Minibinder designs against an HD domain-containing protein from Eubacteriales

Target sequence: MKNGELIGEMIAWEEGSPKRINHFLKVYGLAKAIASREQLSSTTMNIVETAAILHDIGIKPCLEKYGSCQGPQQEEEGEKACRALMERCGYTDKEFVDRICWLVAHHHSYDNVQDIDLQILIEADFLVNLDEKQADEAAIEKVRDDHFKTATGKKFLQQLLLSKK

Starting binder, 84 residues: MTDAERLRRDLDELLDQADRGAPPEDQFQMVMHLHLVYGPDNPEFAELARRAGADPRSPDLRRNGDENFEKLAAAYRELRAARS

Folding the sequences together gives this model.
């Protein structure tokens, strides 16, 4: 229910950027699908789904403000945009909002990932980015070996990216 | 295709992006891709990164992707021109 309202707010925020909107939707679908198969609590499931909807929300303000999308700028602007959008959608649980904003700010932090919600978000984002870049098999296998940990994410990587096209 | 041939193809794409003025988010993603795929382990990429003034072992290479895109493109243009 709230995911649909939040998606609507993301689309309004990203108005005029269909490539980014479609990227958000793909990551959301894959993150939800991975999380559904990874035996997560309903709370963690909700965190993953919500963070995926908003994960790249910082790009637009970075481009408008700086003409760039460097990592530190995206982290700062993503945290602010995420918080504003969630507040508009009526999210009132401070711990939940803080967690989503943190995930948005850190979803490009690939070293020593320990949290299952961040791990799933990263894997979903990689699946979409590798496909959109049309990465070849060697590149996909390198990213799999270095950054994929969940059984489901690895299975989806095989099915989506390493099956003969 | 060898790692060297794959790297060169990807670097040619980086120059194509630079020549056609690709949006900053695409430039960021290109540097992200290069760093994640080739990193410090590919000696040609590591040397190119160092020529561009970037540390191939540091996540800062990809965190400052827009800036490093331009530096990598400039370094690769010089290497390609020298090889001709």
């Amino acid at each position: 229910m709230k995911n649909g309202e939040l998606i609507g707010e993301m689309i309004a925020w990203e108005e005029g950027s269909p490539k980014r909107i479609n990227h958000f939707l793909k990551v959301y679908g894959l993150a939800k699908a991975i999380a559904s198969r990874e035996q997560l609590s309903s709370t963690t499931m909700n965190i993953v789904e919500t963070a995926a909807i908003l994960h790249d929300i910082g790009i637009k303000p970075c481009l408008e403000k700086y003409g760039s999308c460097q990592g530190p700028q995206q982290e700062e602007e993503g945290e602010k945009a995420c918080r504003a959008l969630m507040e508009r959608c009526g999210y009132t649980d401070k711990e939940f909002v803080d967690r989503i904003c943190w995930l948005v700010a850190h979803h490009h932090s690939y070293d020593n990932v320990q949290d299952i919600d961040l791990q799933i978000l990263i894997e979903a984002d990689f699946l979409v980015n590798l496909d959109e870049k049309q990465a070849d098999e060697a590149a996909i296998e390198k990213v799999r070996d270095d950054h994929f940990k969940t059984a489901t994410g690895k299975k989806f990587l095989q099915q989506l990216l390493l099956s003969k096209k | 295709m060898t790692d060297a041939e794959r790297l060169r193809r990807d670097l040619d794409e980086l120059l194509d992006q630079a020549d056609r003025g690709a949006p900053p988010e695409d430039q960021f993603q290109m540097v992200m891709h290069l760093h994640l795929v080739y990193g410090p382990d590919n000696p040609e990429f590591a040397e190119l990164a160092r020529r561009a003034g970037a540390d191939p072992r540091s996540p800062d290479l990809r965190r400052n992707g827009d800036e490093n895109f331009e530096k990598l493109a400039a370094a690769y243009r010089e290497l390609r021109a020298a090889r001709s």

The site is mostly helical. It includes the target's basic Lys19 and Arg20, a stretch from Ile59 to Glu75 with a loop at Gly67–Gln70, a second loop carrying His108, Tyr110 and Asp111, and a region from Phe126 to His147. The binder lays helix 2 across this surface, with further contacts from helices 1, 4 and 5. All structures and outcomes here are computed, not measured in an assay.

Each design makes one change to the current lead, which at first is the starting binder.

Design 1. F28W enlarges an aromatic residue in binder helix 2, where Phe28 rests against the target's Cys69 and His108. The model suggests that this leaves affinity lower than before, and Phe28 stays. Tryptophan touches the same residues, and binder Asp41 gains a salt bridge to target Lys142. The contacts do not explain the loss, though the larger ring may fit less comfortably.

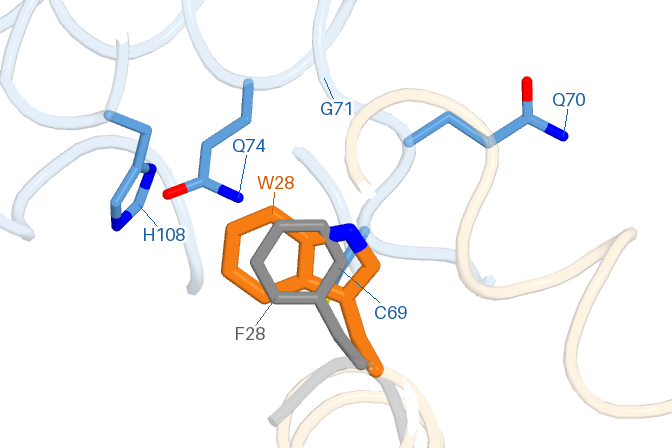
F28W beside the target's Cys69, Gln70, Gly71, Gln74 and His108, with the old side chain gray, the new one orange and target residues blue. Here and below, any dashes link polar atoms that lie close in one sampled model; the text counts only contacts that most of the models share.

Design 2. F28Y adds a hydroxyl to the same ring, between the target's Cys69 and His108. What this does to predicted binding, relative to the current lead, is reduce it sharply, and the change is dropped. The complex has no reliable placement, so there are no new contacts to read. Possibly the hydroxyl lacks room or a hydrogen-bonding partner.

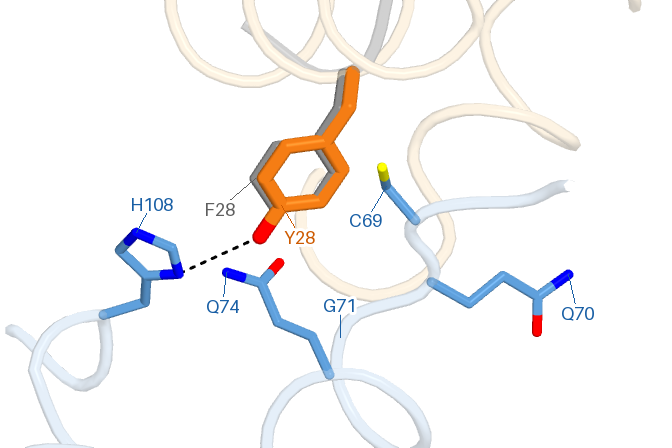
F28Y with the target's Cys69, Gln70, Gly71, Gln74 and His108.

Design 3. H33F replaces a helix 2 histidine that leans on the target's Lys133. With it in place, the binder is predicted to outperform the starting design and becomes the current lead. Phe33 keeps Lys133 and also reaches the target's Ala135 and Ala139. Alanine methyl groups and a lysine's hydrocarbon stem make a greasy patch, which probably suits a nonpolar ring better than histidine. Elsewhere, binder Asp41 pairs with target Lys142, while binder Arg6 loses its salt bridge to target Asp136.

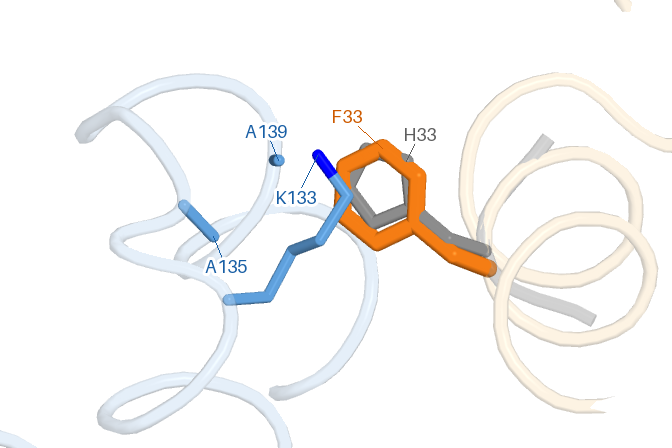
H33F with the target's Lys133, Ala135 and Ala139.

Design 4. N64S shortens a residue in the binder loop between helices 4 and 5, where Asn64 only grazes the target's Gln70, Gly71 and Pro72. The thing to know about this change is that it weakens the modelled interaction, so it is not kept. Serine brushes Gly71 alone, and binder Arg6 regains its salt bridge to target Asp136. Such light contacts explain little, but asparagine may help the loop hold its shape.

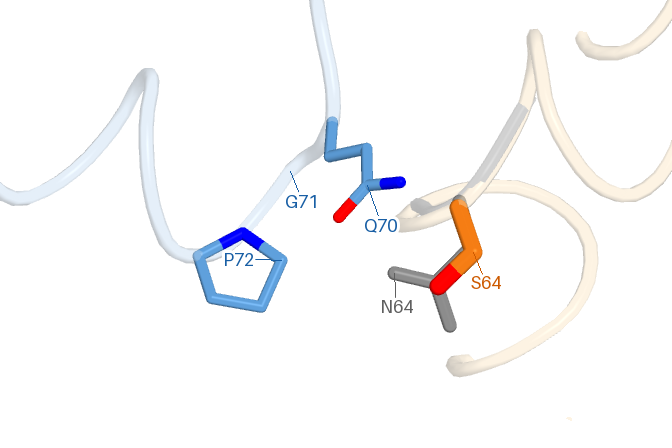
N64S with the target's Gln70, Gly71 and Pro72.

Design 5. E67L puts a hydrophobic side chain in binder helix 5, where Glu67 makes glancing contact with the target's Gln70. Following the change, the complex shows impaired binding in the model, and the lead stands. Leucine finds no stable partner. Binder Gln29 and Met32 pick up target Asn129, but binder Pro24 leaves target Ser68, Arg62 loses its salt bridge to target Asp111, and Arg63 loses its backbone hydrogen bond to target Gly71. The cost seems to come indirectly, through these other positions.

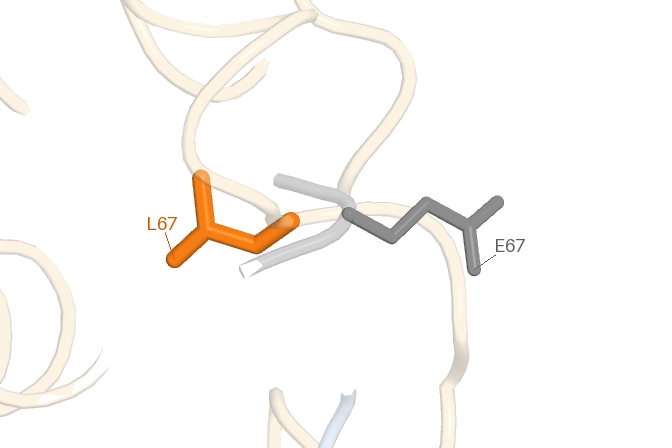
E67L, with the old binder laid onto the new pose and no target residue near enough to draw.

Design 6. R9K exchanges one positive side chain for another in binder helix 1, where Arg9 forms a salt bridge with the target's Asp136. The model suggests that affinity stays about where it was, and the lead keeps arginine. Lysine makes no lasting contact, and the bridge from binder Asp41 to target Lys142 also disappears. The contacts do not explain why these losses cost so little here.

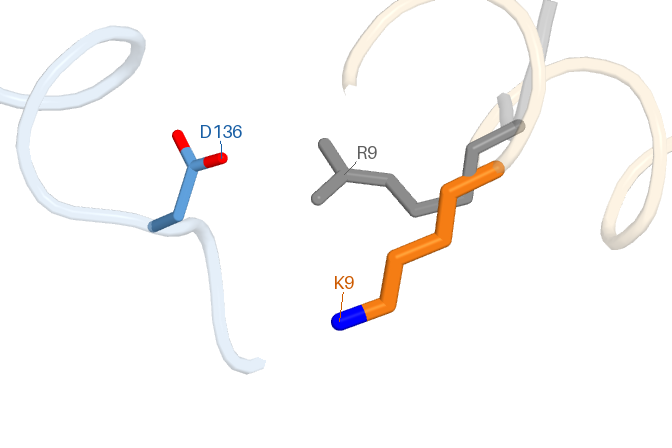
R9K with the target's Asp136.

Design 7. D3E lengthens an acidic side chain in binder helix 1, where Asp3 has no consistent contact with the target. What this does to predicted binding is improve it, and the design becomes the current lead, carrying H33F and D3E. Glu3 has no steady partner either, so the contacts offer no explanation. Glutamate generally favors helices more than aspartate does, which might steady helix 1.

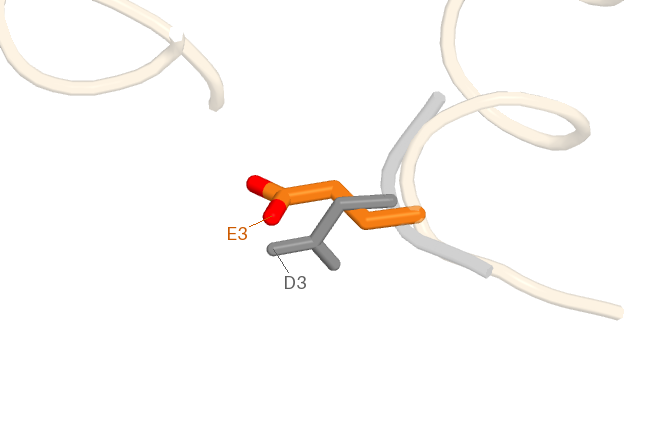
D3E, with no target residue near enough to draw.

Design 8. R63M removes a charge from binder helix 4. Arg63 forms a salt bridge with the target's Glu75, lies against its Pro72 and makes a backbone-to-backbone hydrogen bond with its Gly71. With methionine in place, the binder roughly matches the current lead in predicted binding, and Arg63 is retained. Met63 keeps the backbone bond and settles against the target's Gly71 and His108. This new packing may offset the lost Glu75 and Pro72 contacts.

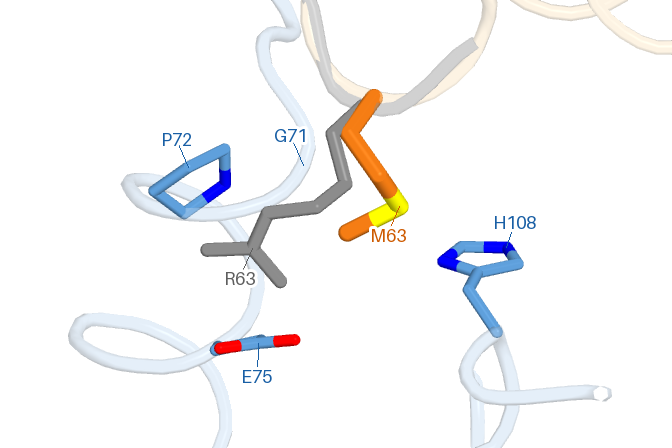
R63M with the target's Gly71, Pro72, Glu75 and His108.

Design 9. E25G removes a helix 2 side chain that forms a salt bridge with the target's Arg20 and touches its Ile59. The thing to know about this change is that it greatly weakens the predicted interaction, and it is discarded. Glycine holds neither partner. Binder Pro24, Phe28 and Met32 also come away from the target's Ser68, Cys69 and His108, respectively. Losing the charge pair probably matters, and glycine's flexibility may loosen the helix as well.

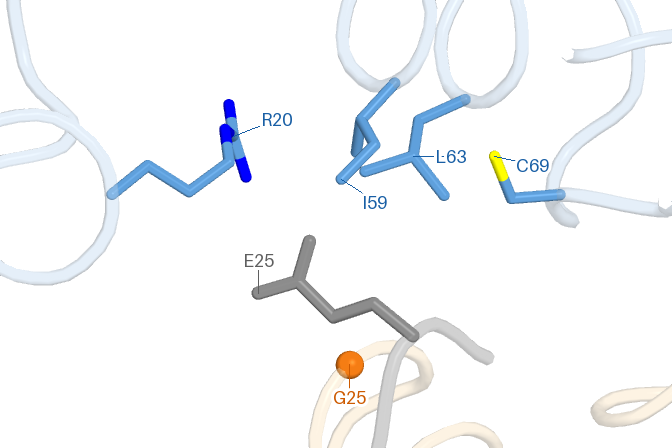
E25G with the target's Arg20, Ile59, Leu63 and Cys69.

Design 10. P24W brings a large ring to the start of binder helix 2, where Pro24 sits against the target's Leu63 and Ser68. Following the change, the complex shows impaired predicted binding, so proline stays. Trp24 reaches the target's Ile59, Leu63 and Cys69, and binder Gln29 gains hydrogen bonds to target Asn129 and Glu132. However, binder Phe28 loses target Cys69, and Met32 loses target His108 and Tyr110. Tryptophan appears to win its contacts at the expense of the packing farther along the helix.

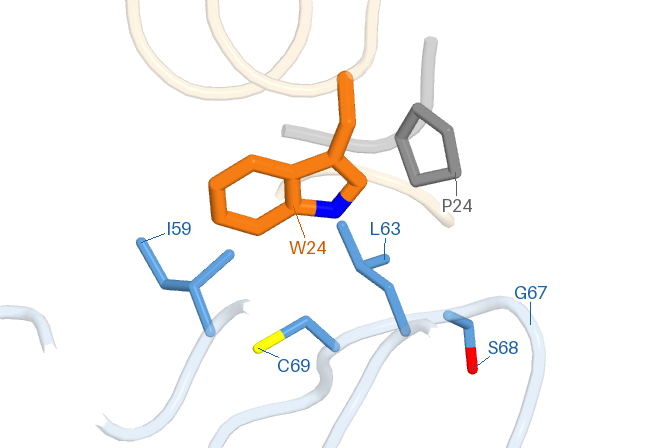
P24W with the target's Ile59, Leu63, Gly67, Ser68 and Cys69.

Design 11. R9N substitutes a short, neutral amide for the binder arginine that pairs with the target's Asp136. The model suggests that this leaves affinity far lower than before, and the lead is unchanged. Asn9 has no steady contact, though binder Asp10 gains a salt bridge to target Lys133. Lysine also lost the Asp136 bridge in design 6, so that loss alone cannot explain the drop. The missing positive charge or asparagine's poorer fit to a helix may contribute.

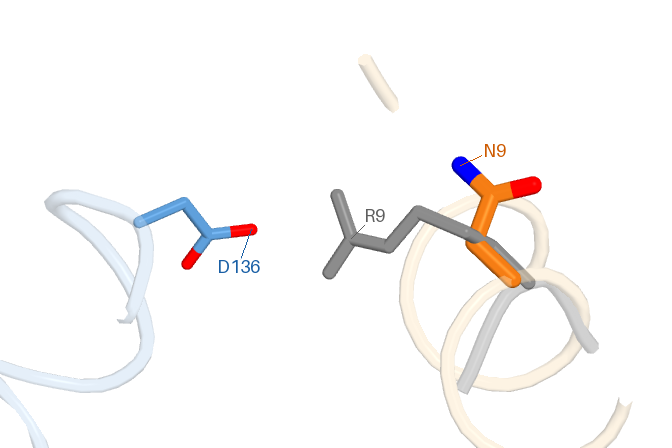
R9N with the target's Asp136.

Design 12. F28M swaps the binder ring that contacts the target's Cys69 and His108 for a flexible nonpolar chain. What this does to computed binding is reduce it, and phenylalanine remains. Met28 touches only Cys69. Binder Gln29, Arg62 and Asn64 gain hydrogen bonds to the target, but Pro24 loses target Ser68, Met32 loses target His108, and Asp66 loses its bond to target Gln70. Together with the tryptophan and tyrosine results, this suggests a space best matched by a plain phenyl ring.

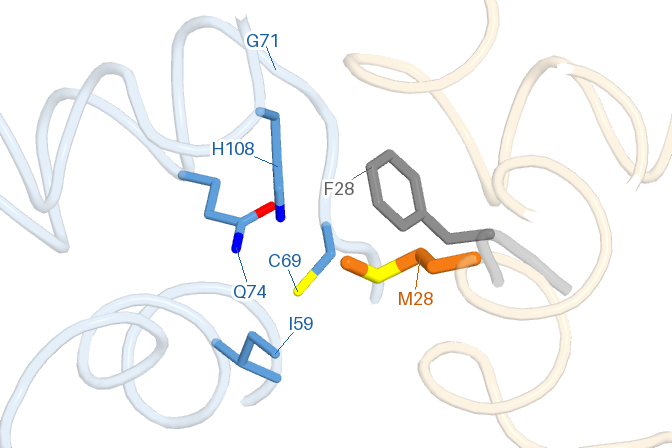
F28M with the target's Ile59, Cys69, Gly71, Gln74 and His108.

Design 13. R9K returns, now on the lead that carries D3E, again replacing the binder arginine bridged to the target's Asp136. With lysine in place, the binder is predicted to underperform the current lead, and the change is not adopted. Lys9 again finds no stable partner. Arginine's longer reach and broad guanidinium group probably serve Asp136 better, but given the tie in design 6, the size of that advantage is uncertain.

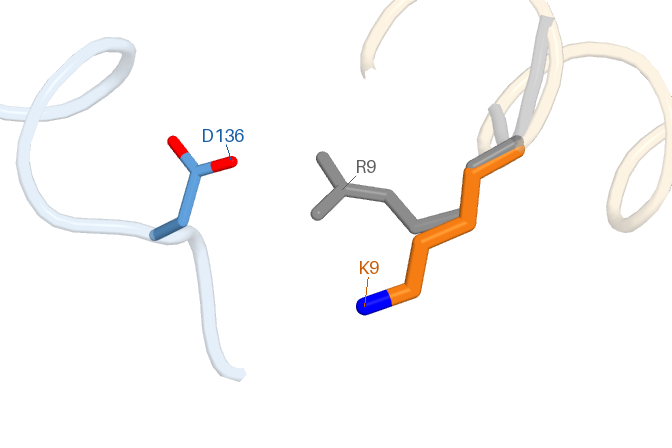
R9K with the target's Asp136.

Design 14. R63I puts a branched hydrophobic residue in place of the binder arginine that engages the target's Gly71, Pro72 and Glu75. The thing to know about this change is that it weakens the computed interaction, so Arg63 stays. Isoleucine touches Gly71 and keeps the backbone bond, but loses Pro72 and Glu75. Binder Arg62 gains a hydrogen bond to the backbone of target His108, while Met32 loses contact with that residue. Unlike methionine, isoleucine does not reach His108, which may leave the lost salt bridge uncompensated.

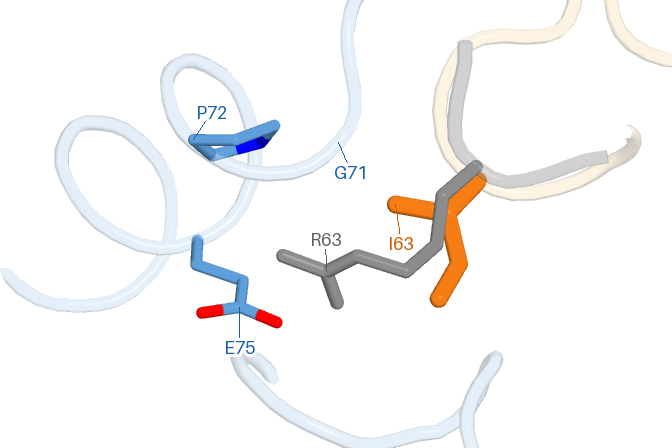
R63I with the target's Gly71, Pro72 and Glu75.

Design 15. P24N places a polar residue where the binder's proline meets the target's Leu63 and Ser68. Following the change, the modelled complex shows severely impaired binding, and the lead stands. Asn24 keeps only Leu63, and the pose shifts. Binder Phe28 trades target His108 for Ile59, and Gln29 bonds to target Asn129 and Glu132, while Met32 loses target Tyr110 and Arg63 loses target Pro72. Since tryptophan also disturbs the packing, a compact, rigid proline may be what seats helix 2.

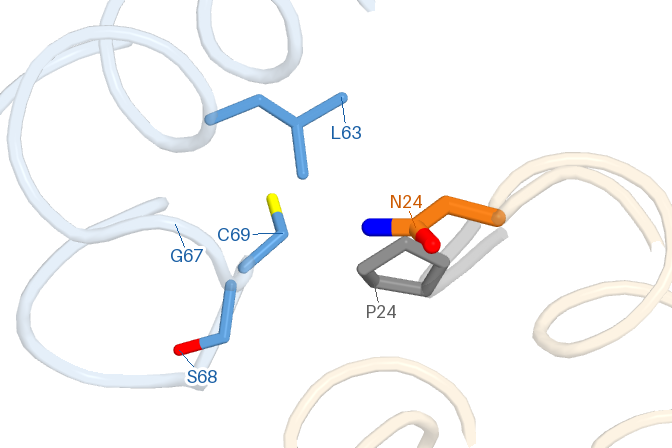
P24N with the target's Leu63, Gly67, Ser68 and Cys69.

Design 16. R62Q neutralizes a residue in binder helix 4, where Arg62 lies against the target's Tyr110 and forms a salt bridge with its Asp111. The model suggests that affinity ends up lower than before, and arginine is kept. Gln62 still touches Tyr110 and hydrogen-bonds to the backbone of target His108, and binder His35 also engages Tyr110. These gains apparently fail to repay the loss of the Asp111 bridge and of the contacts from binder Met32 to target His108 and binder Arg63 to target Pro72.

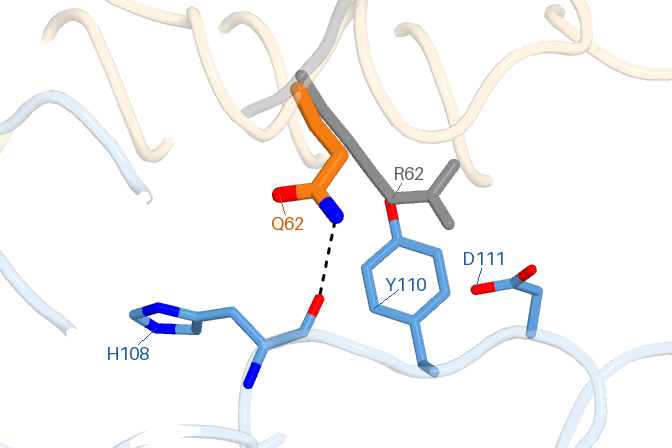
R62Q with the target's His108, Tyr110 and Asp111.

Design 17. N64T introduces a branched side chain into the binder loop, where Asn64 now skims the target's Gln70 and Pro72. What this does to predicted binding is reduce it greatly, and the change is left behind. Threonine lightly touches the target's Gly71 and Pro72, and binder Asp66 loses its hydrogen bond to target Gln70. The contacts alone hardly explain so large a drop. Asparagine tolerates backbone angles that are harder for serine and especially threonine, so loop shape is a plausible cause.

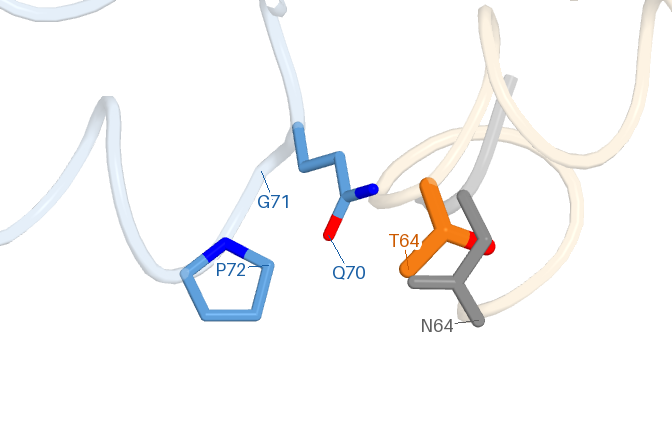
N64T with the target's Gln70, Gly71 and Pro72.

Design 18. D66N turns an acid into an amide in binder helix 5. Asp66 touches the target's Ser68 and Cys69 and hydrogen-bonds to its Gln70 and to the Cys69 backbone. With asparagine in place, the binder is predicted to outperform the current lead and takes its place. Asn66 rests against Ser68 and Gln70, bonds to the backbones of Cys69 and Gln70, and also bonds to Gln70 through its own backbone. Binder Phe28 and the Glu67 backbone gain contact with target Gln70, and Pro24 with target Gly67. An amide can both donate and accept hydrogen bonds, which probably suits this loop's backbone better than a carboxylate that only accepts.

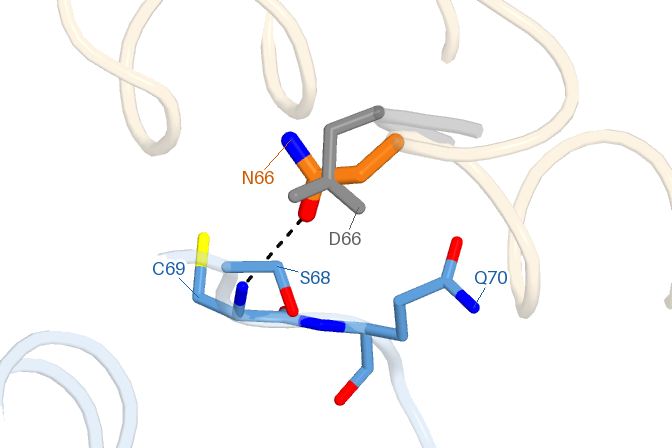
D66N with the target's Ser68, Cys69 and Gln70.

The best design overall carries D3E, H33F and D66N. Its predicted binding is far better than that of the starting binder, and its interface is modelled with confidence.

Final sequence: MTEAERLRRDLDELLDQADRGAPPEDQFQMVMFLHLVYGPDNPEFAELARRAGADPRSPDLRRNGNENFEKLAAAYRELRAARS

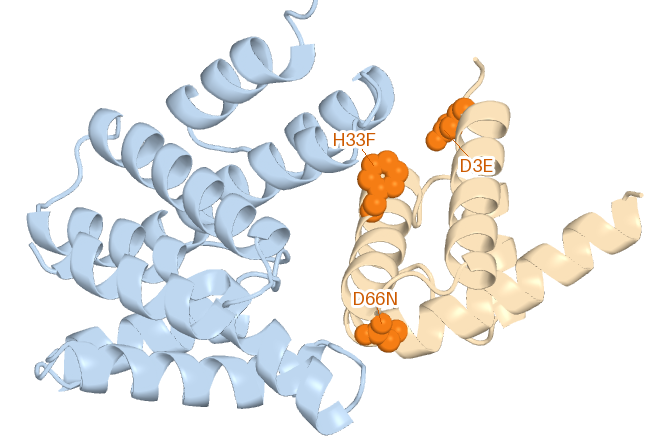
The whole final complex, with the target pale blue, the binder pale orange and the side chains that differ from the start as orange spheres.

The predictions favor a largely nonpolar face on binder helix 2. Pro24 sits by the target's Leu63, Phe28 by its Cys69 and Gln70, and Phe33 over its Lys133, Ala135 and Ala139. Binder Met32 and Leu36, never varied here, cover the target's His108, Tyr110, Phe126 and His147.

Around that face, the predictions favor complementary charges: binder Glu25 opposite target Arg20, Arg9 opposite target Asp136, and Arg62 opposite target Asp111. Binder Asp26 and Asp41 also pair with the target's Lys19 and Lys142, though neither was varied. Binder position 63 does best with a long side chain, either arginine or methionine. Near the target's Ser68–Pro72 stretch, asparagine is favored at binder position 66 for its hydrogen bonds and at 64 perhaps for loop shape. Glutamate is preferred to aspartate at binder position 3, away from the interface.

The changes to avoid, on these predictions, are above all tyrosine at 28, glycine at 25, asparagine at 9 or 24, and threonine at 64. Extra bulk at 24 or 28 and leucine at 67 are also disfavored. New contacts alone are a poor guide, since several designs gain some, lose established ones and are predicted to bind less well.